# Reading a Toxin Surface Through Its Arginines

Two neighbouring arginines on one strand give this site its character: a patch of positive charge beside an exposed, greasy loop. They belong to a PemK/MazF family toxin of a type II toxin-antitoxin system, from Chloroflexota. The binder is a 74-residue miniprotein. All structures and binding outcomes here are computational predictions, not laboratory measurements.

Target sequence: MPSTTIYKQGDILLVPFPYTDQSAIKRRPAVVLSSETYNRLHPDIILAPITSQITNRPDEVSLVDWQTAGLLKPGVVKPILSSFDATLVRRQLGKLSANDLQAVRAMFAQILDLNP

Starting binder sequence: QNRIYDSAEADELYLEGKAFLAAARALGGKKEAFVKREHLKMLRRLKAAAKNNPDNPKIQDIASLFQALKEIYF

Predicted complex (target, then binder):
């Protein structure tokens, strides 16, 4: 029997995301932002998508350590949060480095006004 | 073929798959057609190994990873 996996903030997962034209759902890499405690207590996880399209927008985070994170191309974390049932996770691809996770945390803290 | 992998052979195949992915990452998105072709060749080999070794977790894992990366990038 496979064991239950509790995902952690910074994990990179393959999940179904709506296609940009909304005509089909495509699986995309996404980073876990919800805490381990939340992920343990709820059927959902909260994710932000990763894209290989480089747009140089200030509200996006370009990953520095994308190679060690399990990606095949440079990636950018989009400022989008989505909730997914954990059973929809196709598999884990890797995890963000500590530095990249800190950059992603800082971006979301800013856009969500979570500073003290 | 119907090849059964022992633990050491499975470890070697797993490391070979990981080394392939490291080489692909070093290209950083360059040579996309070449990387796609070689990825799909390795994936065929890994799927055959996974089919013939259903209880081998390393073979299952590396085959699953190559399939996932195909779905994202190719």
């Amino acid at each position: 029997m496979p064991s239950t996996t509790i995902y952690k903030q910074g994990d990179i997962l393959l999940v179904p995301f709506p296609y940009t034209d909304q005509s089909a759902i495509k699986r995309r890499p996404a980073v876990v932002l919800s805490s381990e405690t939340y992920n343990r207590l709820h059927p959902d996880i909260i994710l932000a998508p990763i894209t290989s399209q480089i747009t140089n927008r200030p509200d996006e985070v370009s990953l520095v350590d994308w190679q060690t994170a399990g990606l095949l191309k440079p990636g950018v974390v989009k400022p989008i949060l989505s909730s997914f049932d954990a059973t929809l996770v196709r598999r884990q691809l890797g995890k963000l480095s500590a530095n990249d996770l800190q950059a992603v945390r800082a971006m979301f803290a800013q856009i969500l006004d979570l500073n003290p | 073929q119907n090849r059964i992998y022992d633990s050491a052979e499975a470890d070697e195949l797993y490391l070979e798959g990981k080394a392939f992915l490291a080489a692909a990452r070093a290209l950083g998105g360059k040579k996309e057609a070449f990387v796609k072709r070689e990825h799909l060749k390795m994936l065929r080999r890994l799927k055959a190994a996974a089919k013939n070794n259903p209880d081998n977790p390393k073979i299952q894992d590396i085959a699953s990873l190559f399939q996932a990366l195909k779905e994202i990038y190719f």

The arginines are target R90 and R91. Nearby lie target R27, the greasy residues L14, P29 and L93, and a loop running from G70 to P74, with L72 exposed and K73 charged.

The starting binder meets this surface mostly with helix 3. There D61 and E71 form salt bridges with target arginines, while I72 packs against L14, P29 and L93. From helix 1, R25 reaches target W66, Q67 and the loop. From helix 2, E32 pairs with target K73. This design is the first baseline, and each mutant is compared with the baseline of the moment.

## 1. G28L + Q67K + L69I

What happens if loop residue G28 becomes leucine while, on helix 3, Q67 becomes lysine and L69 becomes isoleucine?

The mutant is predicted to impair binding severely, so the baseline stays. Before the edits, binder L69 packs on target L72, G28 lies near W66 and P74, and Q67 lies near R90. Afterwards the model settles on no reliable placement, so there are no new contacts to explain the drop. One possible factor is that Q67K brings positive charge towards an arginine.

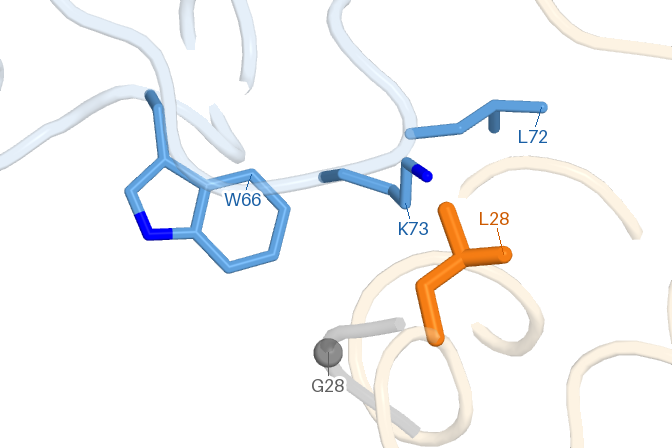
G28L in orange over the old residue in gray, laid onto the earlier design's pose, with target W66, L72 and K73 in blue. These views use one predicted model apiece and draw its polar contacts as dashes; the discussion ignores those that don't recur across predictions.

## 2. L21K + A24D + Q67I

Can helix 1 carry charge at L21 and A24, with isoleucine at Q67 on helix 3?

Binding is predicted to be heavily impaired, and the baseline is unchanged. L21 and A24 both sit close to target L72, and Q67 lies near R90. Again the mutant has no dependable modelled placement. Charged side chains facing a greasy leucine are a plausible part of the problem, but the three edits cannot be separated.

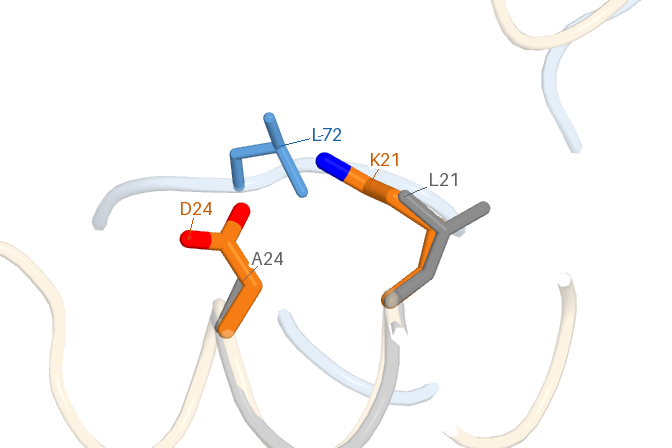
L21K and A24D laid onto the earlier design's pose, with target L72.

## 3. S64E + L69Y

What if two helix 3 positions change together, S64 to glutamate and L69 to tyrosine?

This mutant is predicted to improve binding clearly, and it becomes the new baseline. S64 hydrogen-bonds to target R91; E64 forms salt bridges with both R90 and R91. Y69 still packs on target L72, as the leucine does, and its side chain adds a hydrogen bond to the backbone of G70. There are costs: R25 loses its own bond to the G70 backbone, D61 loses a backbone hydrogen bond to R91, and A68 no longer packs there. The added negative charge beside two arginines probably helps, though the edits are not tested apart.

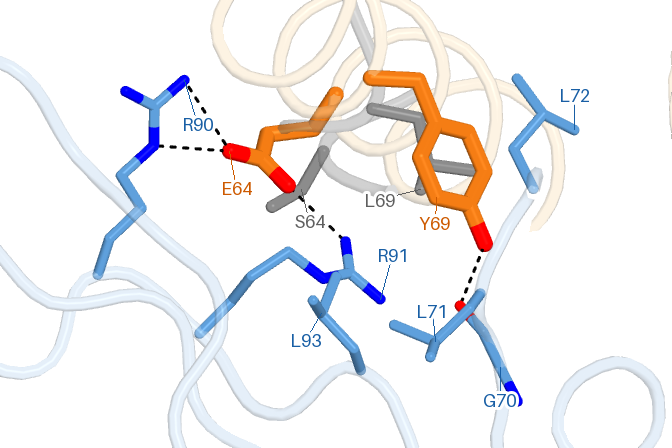
S64E and L69Y with target G70, L71, L72, R90, R91 and L93.

## 4. L65K + I72V

Does helix 3 accept lysine at L65 and a slightly smaller greasy residue at I72?

No: the pair is predicted to impair binding strongly, and the baseline holds. V72 still packs on target L14 and P29, just as I72 does. The visible change is at 65, where leucine packs on target R91 and lysine instead places positive charge near positive charge. That repulsion is the likelier cause, although I72V cannot be cleared.

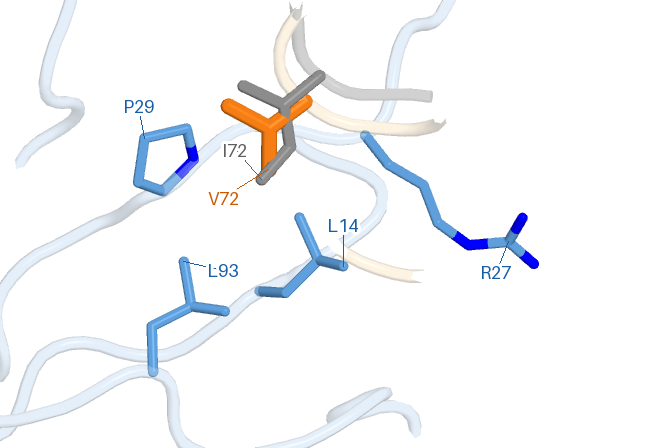
I72V with target L14, R27, P29 and L93.

## 5. A24V + A48S + A68D

What do a larger greasy residue at A24 on helix 1, a serine at A48 on helix 2 and an aspartate at A68 on helix 3 do together?

They are predicted to improve binding clearly, and all three edits join the baseline. V24 keeps the packing on target L72 that A24 has. Position 48 has no lasting target contact before or after. The largest change is at 68: alanine only grazes L14, R90 and R91, while D68 packs on L14 and R90 and forms salt bridges with both arginines.

Elsewhere, L21 now packs on target L72 and Y69 on L93, while E64 gives up its salt bridge with R91 and E71 its salt bridge with R90. Opposite charge at 68 probably contributes, but the gain belongs to the trio.

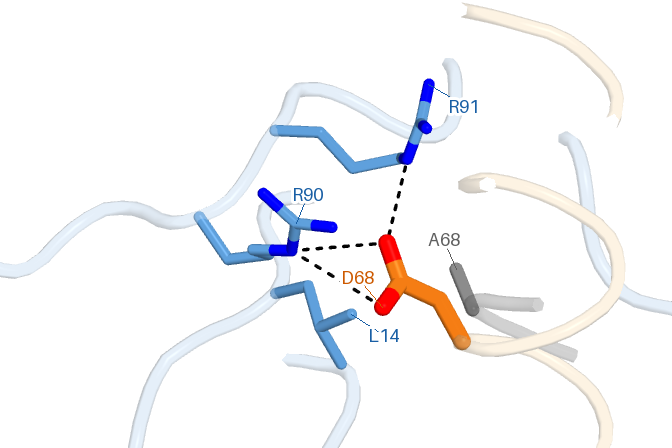
A68D with target L14, R90 and R91.

## 6. A26K + K70A

Does it matter if A26 on helix 1 gains a lysine side chain and K70 on helix 3 loses one?

Hardly: binding is predicted to stay about the same, and the baseline is kept. Position 26 lightly touches target Q67 with either residue, and position 70 has no lasting target contact in either form. With so little interface involved, a flat result is unsurprising.

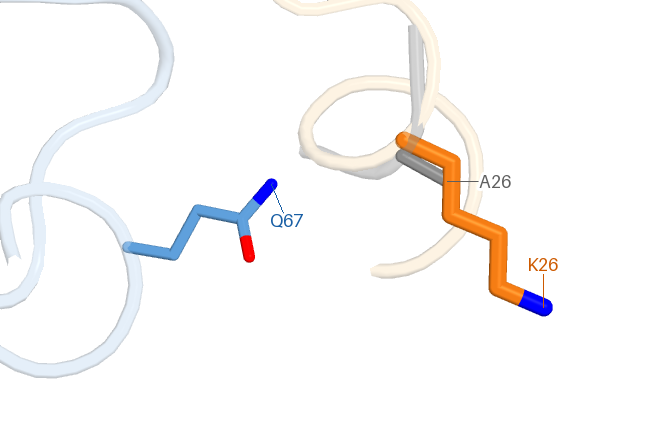
A26K with target Q67.

## 7. R25K + Y73W

Can lysine replace R25 on helix 1 while tryptophan replaces Y73 on helix 3?

The mutant is predicted to impair binding by a wide margin, so the baseline remains. R25 packs on target Q67, G70 and L72, and its side chain bonds to the backbone of L71. K25 packs on Q67 and L72 only and bonds to the Q67 backbone instead. W73 packs on L71, L72 and K73 but lacks the tyrosine's hydrogen bond to the L72 backbone. L21's packing on L72 and E64's salt bridge with R90 also vanish. Losing polar bonds at both positions may outweigh the added aromatic surface.

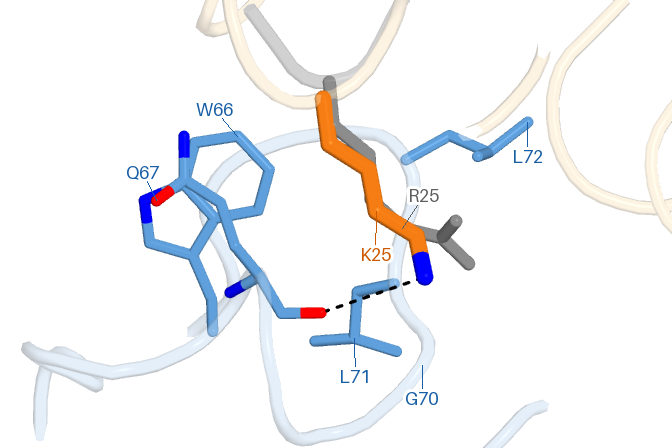
R25K with target W66, Q67, G70, L71 and L72.

## 8. L21E + E64K

What follows from putting glutamate at L21 on helix 1 and reversing the charge of E64 on helix 3?

A large loss of binding is predicted, and the baseline stands. L21 packs on target L72, whereas E21 makes only passing contact. E64 has a salt bridge with target R90, whereas K64 merely skims R90 and R91. A lysine facing two arginines is an evident charge clash, though E21 may share the blame.

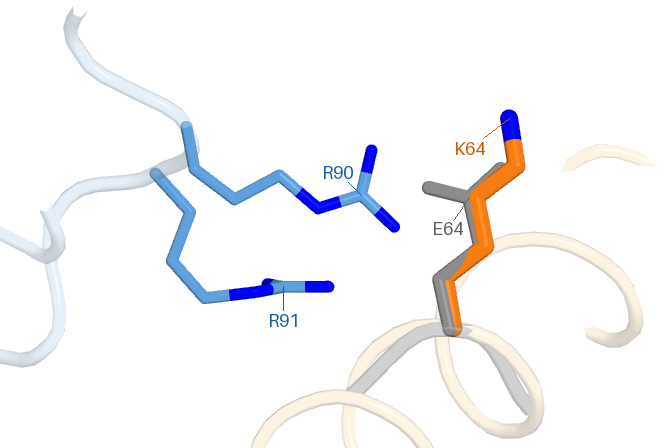
E64K with target R90 and R91.

## 9. E32D + I72G

How does the design respond to a shorter acid at E32 on helix 2 and the loss of the side chain at I72 on helix 3?

Binding is predicted to be severely impaired, and the baseline does not change. E32 pairs with target K73, and I72 packs on L14 and P29. The mutant has no trustworthy modelled placement, so its contacts cannot be read. Glycine offers nothing to cover that greasy patch, which may matter; the effect of E32D remains unknown.

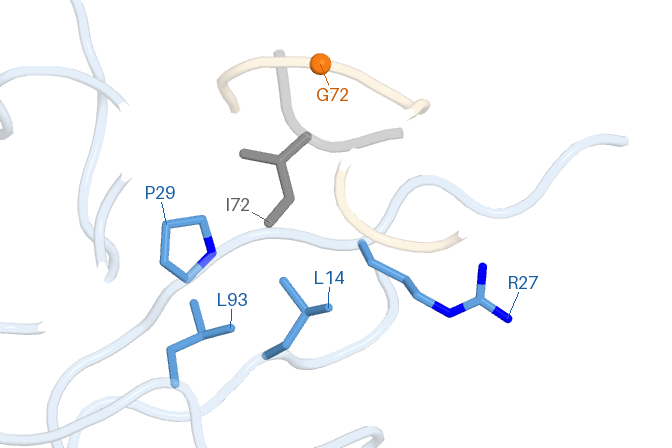
I72G with target L14, R27, P29 and L93.

## 10. E64M + E71Q + Y73N

What if helix 3 gives up two acids, at E64 and E71, and the aromatic ring at Y73?

This mutant is predicted to impair binding greatly, leaving the baseline in place. M64 loses the salt bridge with target R90. Q71 still hydrogen-bonds to R27 but no longer has a charge to pair with it. N73 leaves target L72 and K73 for K26 and R27. F74 gains packing on P29, I50 and T51, while I72 loses P29. The missing negative charge is a reasonable suspect, shared with the change at 73.

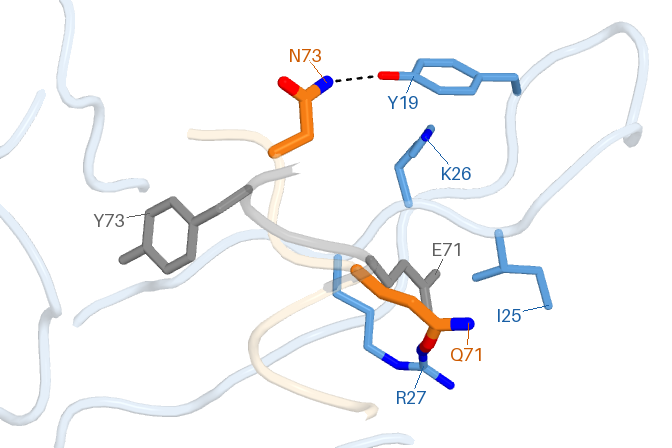
E71Q and Y73N, with the old binder laid onto the new pose and target Y19, I25, K26 and R27.

## 11. L21D + R25Y + D61F

Can helix 1 take aspartate at L21 and tyrosine at R25 while D61, on helix 3, becomes phenylalanine?

Binding is predicted to be badly impaired, and the baseline survives. The whole binder moves in the model. D21 and Y25 have no lasting target contact, and F61 only brushes M1 and R91, where D61 has a salt bridge with R91. F20 and F34 now pack on target L72, but V24's packing there and E32's salt bridge with K73 are gone. Removing the charges at 25 and 61 probably weakens the original placement.

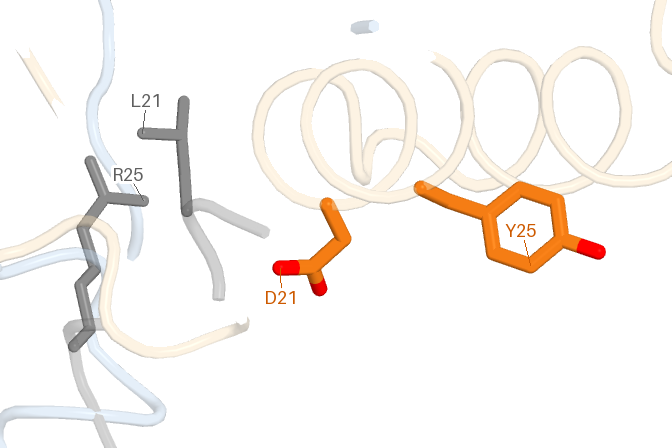
L21D and R25Y, with the old binder laid onto the new pose and no target residue close enough to be drawn.

## 12. V24L + I72L + Y73W

What if three contact positions get different greasy or aromatic residues: V24 on helix 1, and I72 and Y73 on helix 3?

The result is a large predicted impairment, and the baseline remains. L24 loses the packing on target L72. Binder L72 still covers L14 and P29. W73 packs on L71, L72 and K73 but lacks the tyrosine side chain's bond to the L72 backbone. L21 also leaves target L72, and R25 loses its bond to the L71 backbone. Extra size does not seem to repay these losses, whichever edit causes them.

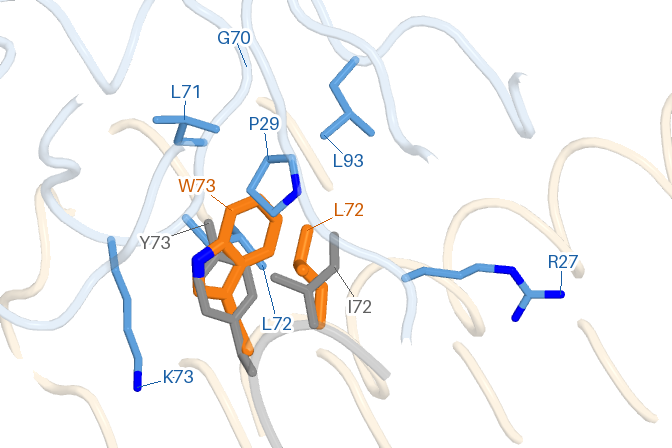
I72L and Y73W with target R27, P29, G70, L71, L72, K73 and L93.

## 13. L21F + G28I

Would more greasy bulk suit L21 on helix 1 and G28 in the following loop?

Binding is predicted to be strongly impaired, so the baseline is retained. Both new residues find contacts: F21 packs on target L72, and I28 on K73. Yet V24 and R25 lose their packing on L72, and R25 loses its backbone hydrogen bond to Q67. The added bulk may displace better-placed neighbours.

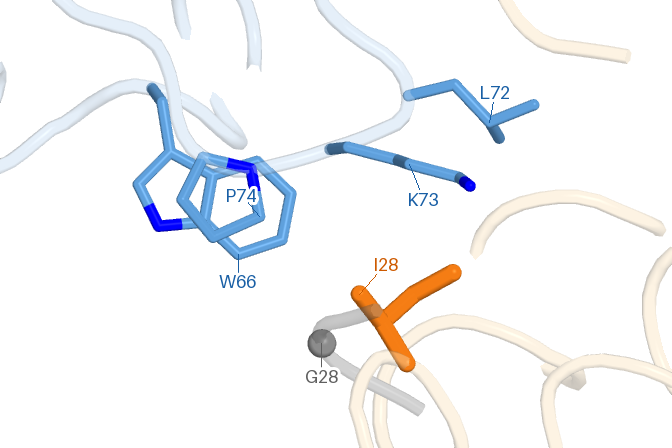
G28I with target W66, L72, K73 and P74.

## 14. R25S + D68Y + Y73F

What happens when R25 on helix 1 becomes serine, and D68 and Y73 on helix 3 become tyrosine and phenylalanine?

The mutant is predicted to impair binding severely; the baseline stays. In the baseline, R25 grips target Q67 and the loop, D68 pairs with R90 and R91, and Y73 bonds to the L72 backbone. No reliable placement emerges for the mutant. The edits strip charge from two positions and a hydroxyl from the third, a plausible but unproven reason.

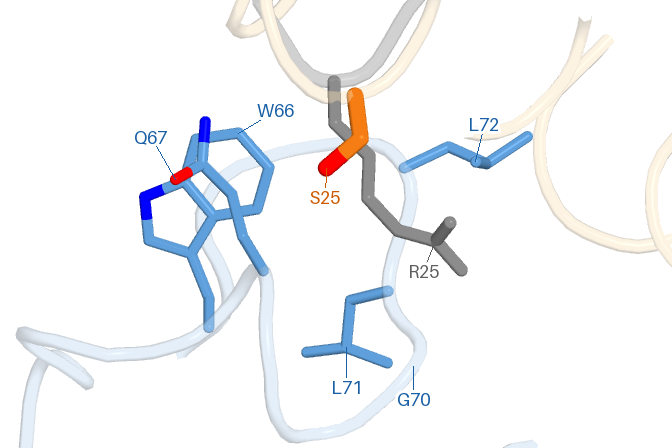
R25S with target W66, Q67, G70, L71 and L72.

## 15. A26V + E64N + E71W

Can valine at A26 on helix 1, asparagine at E64 and tryptophan at E71, both on helix 3, serve instead?

They are predicted to impair binding plainly, and the baseline is kept. V26 loses a light touch on target Q67. N64 stays near R90 and R91 without a salt bridge. W71 packs on R27 and R90, but E71's salt bridge with R27 disappears. Aromatic surface probably fails to replace the lost negative charge.

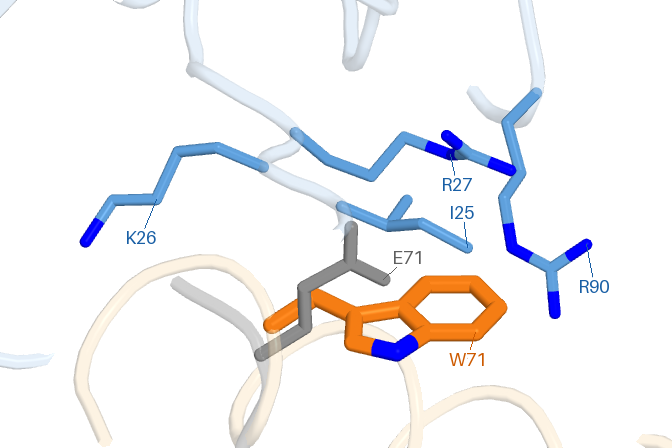
E71W with target I25, K26, R27 and R90.

## 16. D61E + D68K + Y73L

How does helix 3 fare with a longer acid at D61, a reversed charge at D68 and a leucine at Y73?

Badly: a large impairment of binding is predicted, and the baseline is untouched. D61 and D68 both pair with target R91, D68 also with R90, and Y73 holds the L72 backbone. The mutant cannot be placed with confidence. Lysine at 68 would face two arginines, a likely source of repulsion, but the other edits remain possible causes.

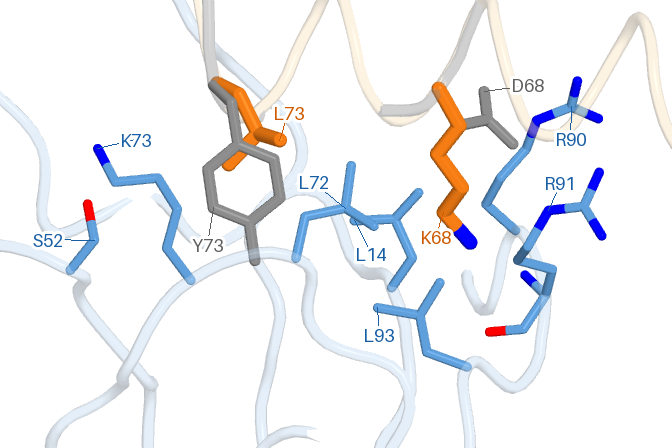
D68K and Y73L laid onto the earlier design's pose, with target L14, S52, L72, K73, R90, R91 and L93.

## 17. D68G + Y69L

What if D68 loses its side chain and Y69 returns to leucine, side by side on helix 3?

Binding is predicted to be greatly impaired, and the baseline stands. G68 only grazes target L14, with no salt bridge to R90 or R91. L69 packs on target L72 but loses contact with L93 and the bond to the G70 backbone. The lost charge and lost hydroxyl may both count.

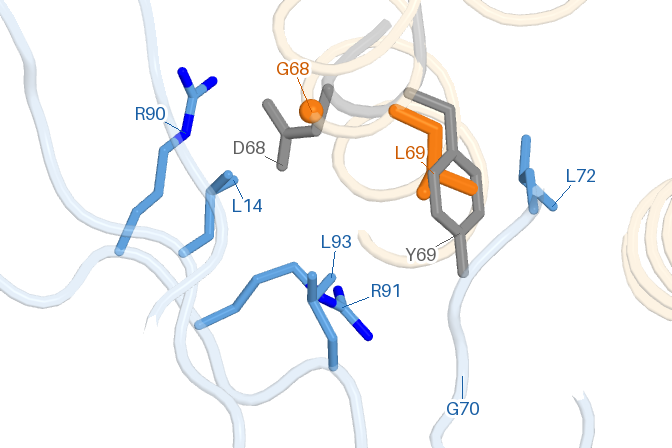
D68G and Y69L with target L14, G70, L72, R90, R91 and L93.

## The final design

The best design is therefore the baseline carrying S64E, L69Y, A24V, A48S and A68D. It is predicted to bind far better than the starting binder.

Final binder sequence: QNRIYDSAEADELYLEGKAFLAAVRALGGKKEAFVKREHLKMLRRLKSAAKNNPDNPKIQDIAELFQDYKEIYF

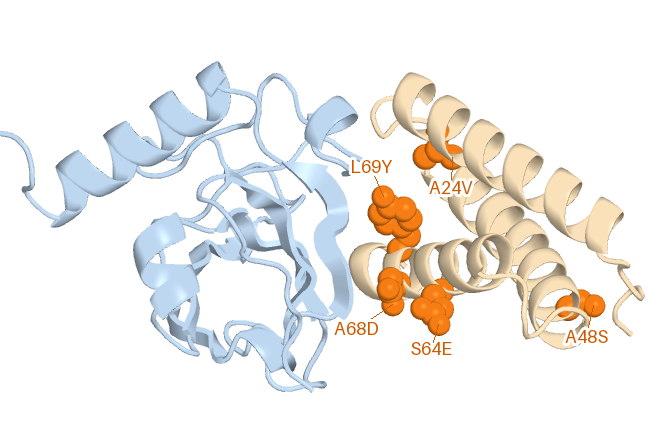
The whole final complex, target pale blue and binder pale orange, with the side chains that differ from the start as orange spheres.

## What this target wants from a binder

The predictions favor negative charge facing the target's arginines. In the final model, D61 and D68 pair with R91, E64 and D68 with R90, and E71 with R27. Every mutant that replaces one of these acids fares worse, even D61E, which keeps the charge. Lysine looks especially unsuitable at 64, 65 and 68.

Around target L72, they favor fitted greasy and aromatic residues: L21, V24, Y69 and Y73. Charge at 21 is best avoided, and extra bulk at 21 or 24 brings no predicted benefit. The tyrosines also bond to the loop's backbone, and no replacement at 73 holds up.

Arginine suits position 25, where lysine, tyrosine and serine all appear in weaker mutants. I72 suits the patch formed by L14 and P29, though valine and leucine keep those contacts, so their part in the losses is unclear. E32, the partner of K73, is worth keeping, on thinner evidence.

Positions 26 and 70 tolerate A26K + K70A, which makes them candidates for change, though A26V is untested alone. Every mutant here combines edits, so these are leanings about single positions, not proofs.